Reshaping a minibinder against ribosomal protein L18e

This site asks a binder to cover a mixed surface, where nonpolar side chains and exposed backbone lie among charged and amide groups that are costly to bury without a partner. It spans helices, strands and loops of the 50S ribosomal protein L18e from a Candidatus Bathyarchaeota archaeon.

Target sequence: MSRSPELRSRAARKVLLAVEESAKHSRFWKSVEEILSKSRSRRAEVNIGKIARLTKPGDKIVVPGKVLGGGSIKHAVTVAALSFSSTALNKLRAAGCNVMQIDEFAKVEPKGSGVKIIV

Starting binder, 78 residues: MSEEERAQRRLARLMMLRNLKEAYYALREAGMSREEAIERLKKIREIQIKFAYPHYGIDPEEYRRFAEELLRELREEQ

Predicted complex (target, then binder):
């Protein structure tokens, strides 16, 4: 699979627009917007092992970047990101995590109350 | 409950069901039989209800009914 520009595609622009709209009414989403708008080279690449170490069961998190499959997780969290490796998806879902895109998550958590940002 | 809140709940339920379906395929890829994977999904369903979505107002019995239909569909796949 060739590498494509992550935020130049229609899907990436959809995510940015959704975050921009939510940021009008939420300091949390404003923080996410600022991270996503600064630099593509600063996008997070976060392994599930780091997610496991920084979270407790039931936590809700946003990764402003890509989630990678390194490590393991044994408890359920809600994880939203720009993208996930196939290994990360498999491990997160097998642990009972709720995995979604950032634009989907903004619709169900428009204020972002209690949500952590992991980079 | 407002129409917006109803739509938000419906979206959250769809996301939970999608994640449950994808967990099935992850377990099968890891070597579980169809029956073993389905039994594990019942446990994941309860984890989803307990930890992930209490604030979305999802009725646990309603979610279990949707999840059971999904489990039936998975049992019927080739």

All structures and outcomes here were computed, and none was checked by experiment.

Trial 1 changed A to L at position 26, in the binder's first helix, where alanine rested against target N90. The variant was predicted to underperform the starting design. No reliable pose emerged, so contacts cannot explain why, though leucine may have needed more room than was available.

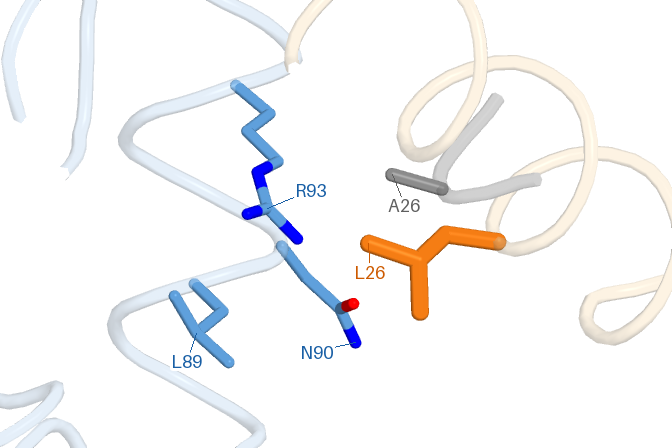
A to L at position 26 near target L89, N90 and R93, with the old side chain gray, the new one orange and target residues blue. Here and below, any dashes link polar atoms that lie close in one sampled model; the text goes by what most predictions agree on, which may be fewer bonds.

Trial 2 made three changes in that helix: A to E at position 7, Q to R at 8 and L to R at 14. Only Q8 had steady contact, lying against target V108 and hydrogen bonding to its backbone. The set made predicted binding stronger and became the working design. R8 lost that bond but lay along target V108 and P110, while E7 and R14 found no steady partner. Elsewhere, binder L27 reached target A94, and binder N19 lost its hydrogen bond to target R93. Arginine's long chain may have helped, but no single change can be credited.

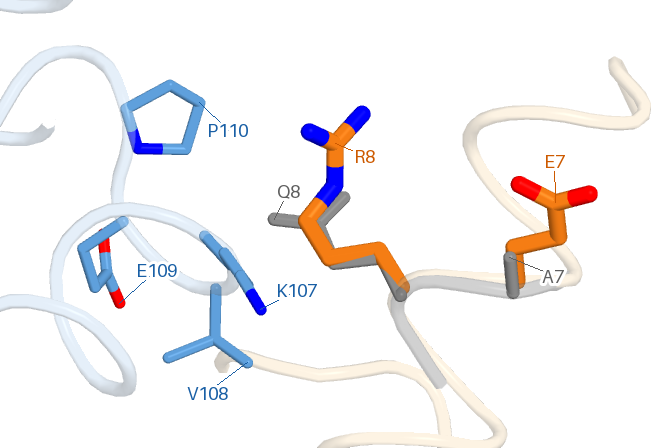
Q to R at position 8 and A to E at 7, with target K107, V108, E109 and P110.

Trial 3 changed A to D at position 23, A to S at 26 and R to N at 40. The alanines had touched target R93 and N90 respectively, and R40, in the second helix, had hydrogen bonded to target A94's backbone. Modelled binding strength fell far below the working design's, with no dependable pose. Polar groups in close quarters or the shortened reach at 40 could be responsible.

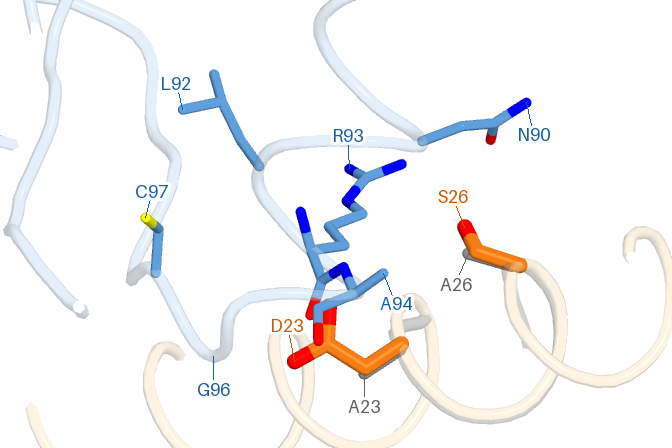
A to S at position 26 and A to D at 23, overlaid on the earlier pose, near target N90, R93 and A94.

Trial 4 changed A to M at position 30, a first-helix residue without steady target contact. Predicted affinity increased, and the change was carried forward. M30 reached target A94, probably because its flexible, nonpolar chain spanned a gap that alanine could not.

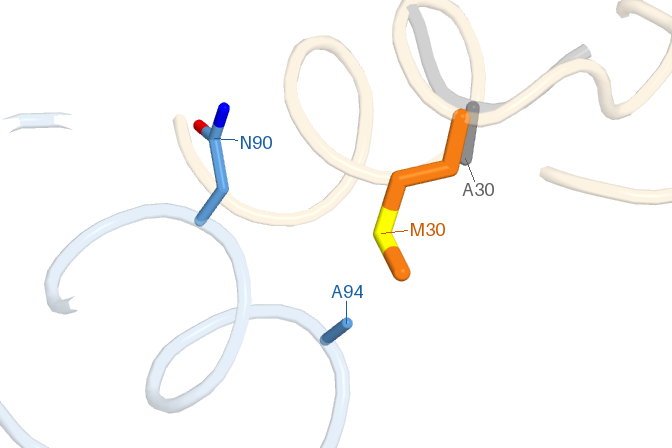
A to M at position 30, with target N90 and A94.

Trial 5 changed E to R at position 22, A to F at 26 and Q to D at 48. E22 had lain against target R93, A26 against N90, and Q48, in the second helix, had hydrogen bonded to N98. The modelled complex seemed far more loosely bound, and its pose was uncertain. Repulsion from target R93, crowding at 26 and a lost hydrogen bond were all plausible causes.

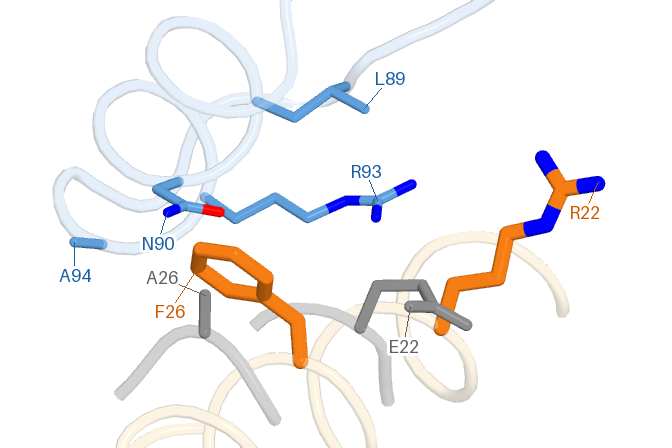
A to F at position 26 and E to R at 22, with target L89, N90, R93 and A94.

Trial 6 changed R to D at position 8, M to Y at 30 and Y to W at 56. R8 had touched target V108 and P110, M30 had touched A94, and Y56, in the second helix, had covered V108 and E109. This binder was predicted to underperform the working design. Y30 added contact with target N90 and W56 hydrogen bonded to E109, but D8 only grazed K107 and V108. The lost packing at 8 may have outweighed those additions.

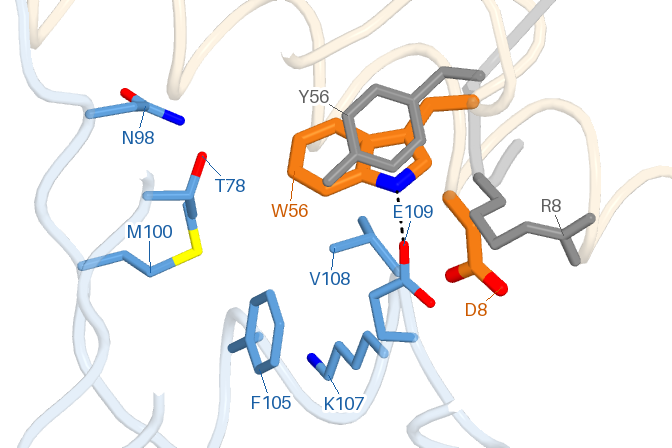
Y to W at position 56 and R to D at 8, with target residues including K107, V108 and E109.

Trial 7 changed Y to E at position 56, removing the ring that lay on target V108 and E109. The variant roughly matched the working design in the prediction, and tyrosine stayed. E56 formed a salt bridge with target K60 but sat near the like-charged E109, so gains and losses may have cancelled.

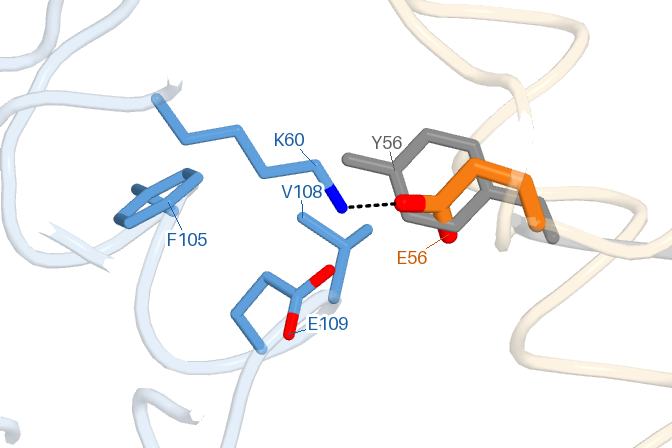
Y to E at position 56, with target K60, F105, V108 and E109.

Trial 8 changed R to K at position 18, N to L at 19 and F to Y at 51. R18 had formed a salt bridge with target E104 while sitting near R93. N19 had nestled against target N98 and V99, hydrogen bonding to V99's backbone, and F51 had covered the loop at P57 and G58. The set made predicted binding much weaker and left no trustworthy pose. Leucine's side chain cannot hydrogen bond, which made it one suspect.

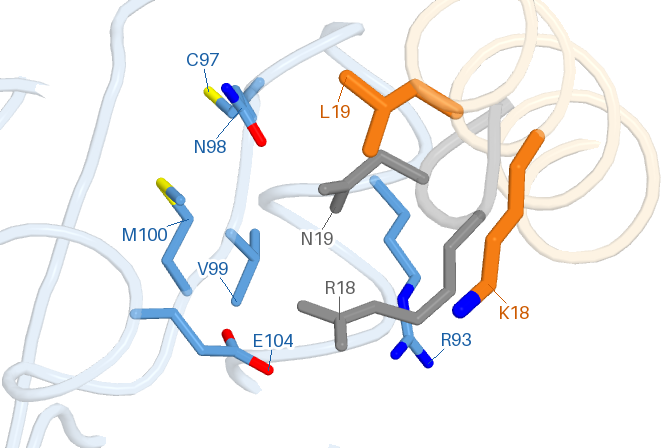
N to L at position 19 and R to K at 18, with target residues including R93, N98, V99 and E104.

Trial 9 changed A to P at position 12, where alanine touched target V108. Computed binding strength was lower than the working design's. P12 kept that contact, but binder R8 left target V108, and binder Q48 lost its bond to target N98. Proline lacks a backbone NH and probably distorted the first helix.

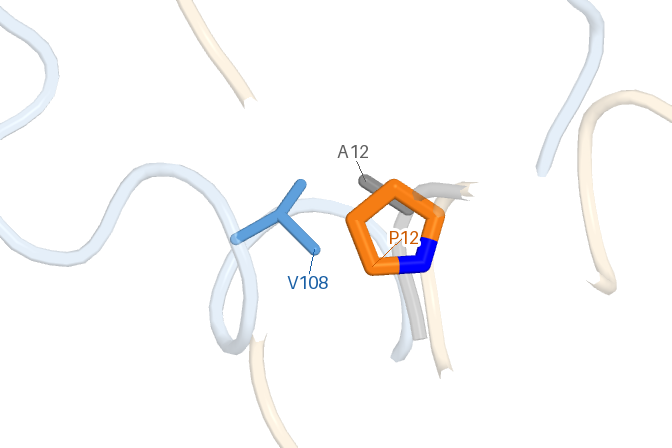
A to P at position 12, with target V108.

Trial 10 changed N to D at position 19, E to S at 29 and F to I at 51. N19 had engaged target N98 and V99, E29 had hydrogen bonded to N90, and F51 had covered P57 and G58. Predicted affinity decreased. D19 kept its contacts and added a salt bridge to target R93, S29 scarcely reached N90, and I51 shifted onto G58, A76 and V77. Binder R8 gained target K107, while binder Q48 lost its bond to target N98. The new salt bridge apparently could not offset the losses.

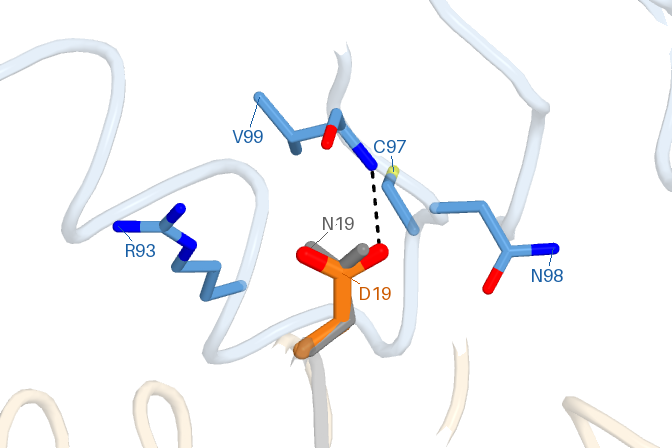
N to D at position 19, with target R93, C97, N98 and V99.

Trial 11 changed I to M at position 44, where the second helix rested on target G96. The complex seemed much more loosely bound in the model. M44 still touched G96, so the contacts did not explain the drop. Isoleucine's stiffer, branched shape may fit better against the exposed backbone.

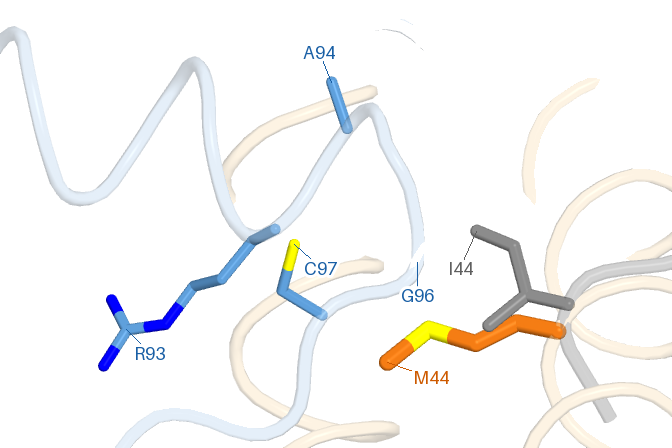
I to M at position 44, with target R93, A94, G96 and C97.

Trial 12 again changed A to L at position 26, against target N90, now in the working design carrying M30. This binder was predicted to fall far short of the working design. L26 touched N90, but binder L27 lost target A94, suggesting that the extra bulk displaced the helix.

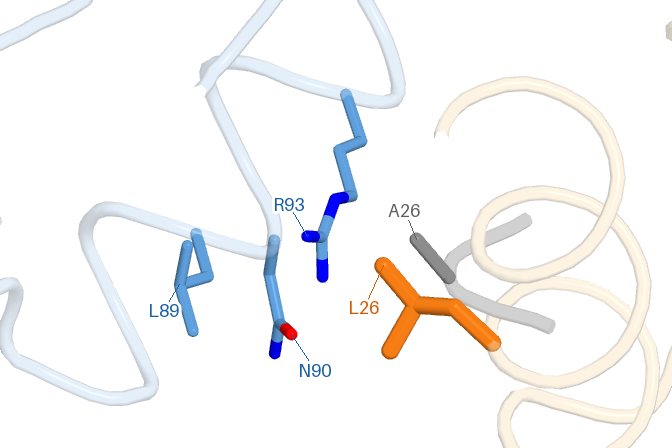
A to L at position 26, with target L89, N90 and R93.

Trial 13 changed only Q to D at position 48, where glutamine hydrogen bonded to target N98. The variant ranked far below the working design in predicted binding. D48 hardly reached N98, and binder H55 traded a hydrogen bond with target K60 for contact with G58. Aspartate, shorter and without a side-chain donor, probably could not replace the amide.

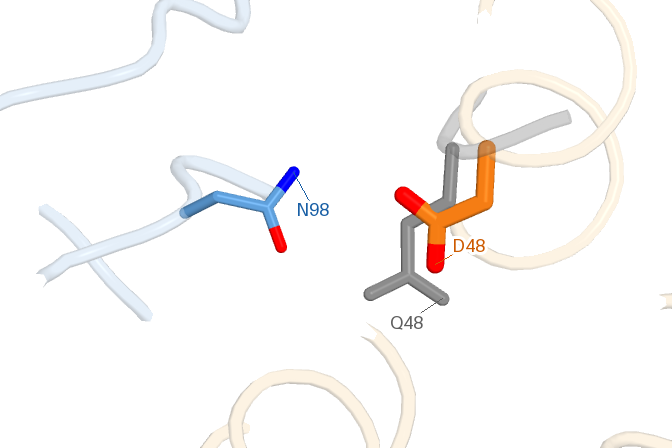
Q to D at position 48, with target N98.

Trial 14 changed M to I at position 15, where the first helix lay on target M100, E104 and V108. This made predicted binding stronger, and the change was kept. I15 retained M100 and E104 but gave up V108, so added contact was not the explanation. A less flexible side chain may cost less to fix in place.

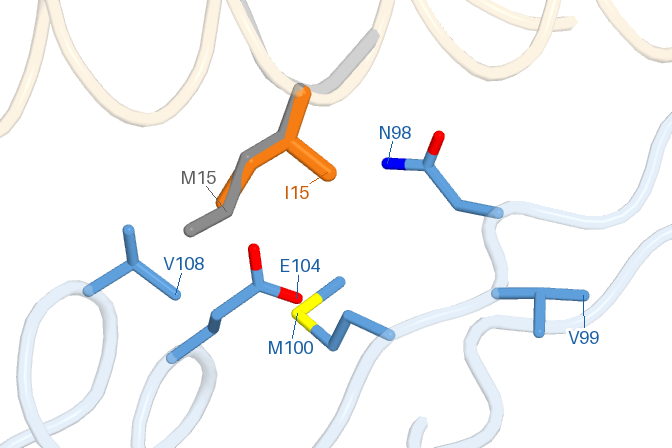
M to I at position 15, with target residues including M100, E104 and V108.

Trial 15 changed A to L at position 26, beside target N90, with I15 now present. Expected binding strength was far lower than the working design's. L26 touched N90, but binder A23, L27 and E29 lost target R93, A94 and N90 respectively. Binder F51 reached target A76, and binder H55 hydrogen bonded to target G58's backbone. Leucine seemed to pry its end of the helix away.

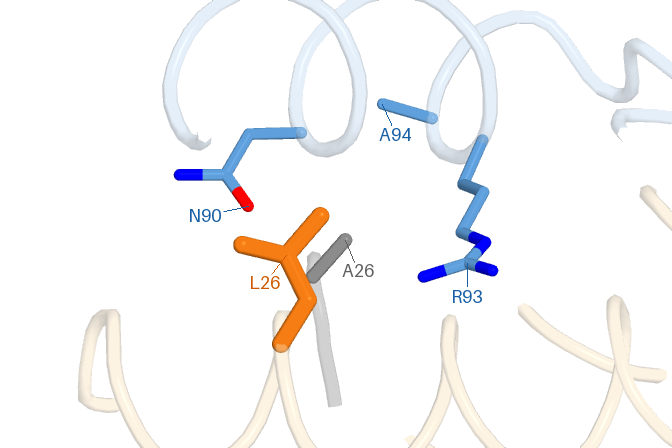
A to L at position 26, with target N90, R93 and A94.

Trial 16 changed N to Q at position 19, E to L at 22 and Y to N at 56. N19 had engaged target N98 and V99, E22 had lain on R93, and Y56 had covered V108 and E109, hydrogen bonding to the latter. Predicted affinity decreased sharply. Q19 and L22 kept the old contacts, while N56 only brushed E109. Losing the ring without gaining a salt bridge, or removing the acid beside target R93, may have contributed.

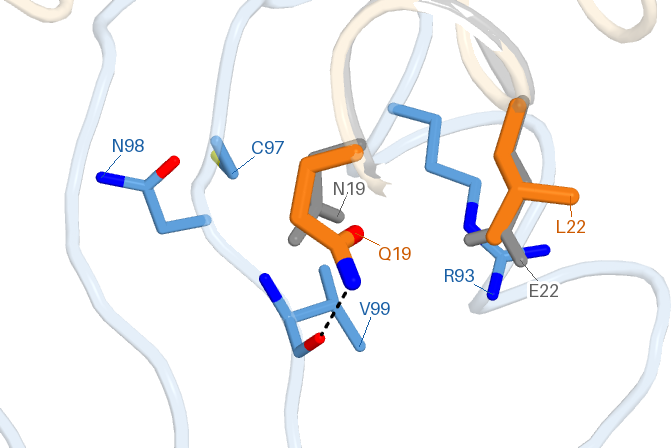
N to Q at position 19 and E to L at 22, with target R93, C97, N98 and V99.

The best design came from trial 14 and carried E7, R8, R14, I15 and M30. Its predicted binding was far better than the start's, with a confidently modelled interface.

Final sequence: MSEEERERRRLARRIMLRNLKEAYYALREMGMSREEAIERLKKIREIQIKFAYPHYGIDPEEYRRFAEELLRELREEQ

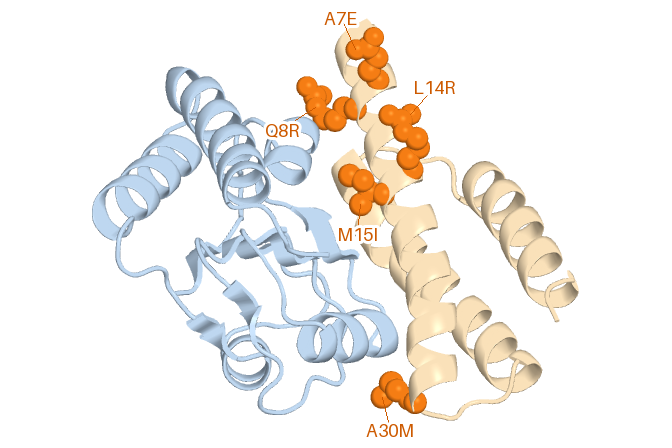
The final complex, with the target pale blue, the binder pale orange and changed side chains as orange spheres.

For this target, the predictions favor isoleucine over methionine at binder positions 15 and 44, against target M100 and G96, and methionine over alanine at 30, reaching target A94. They favor alanine at 26 beside target N90, and glutamine over aspartate at 48, near target N98. Position 56 accepted either tyrosine or a glutamate paired with target K60.

With less certainty, since these were changed only in groups, they favor keeping binder R8 on target V108 and P110, R18 paired with E104, N19 on V99's backbone, E22 and A23 against R93, E29 bonded to N90, and F51 on the P57 loop. They disfavor bulk at binder position 26, proline at 12, and shortening side chains that must reach a polar partner.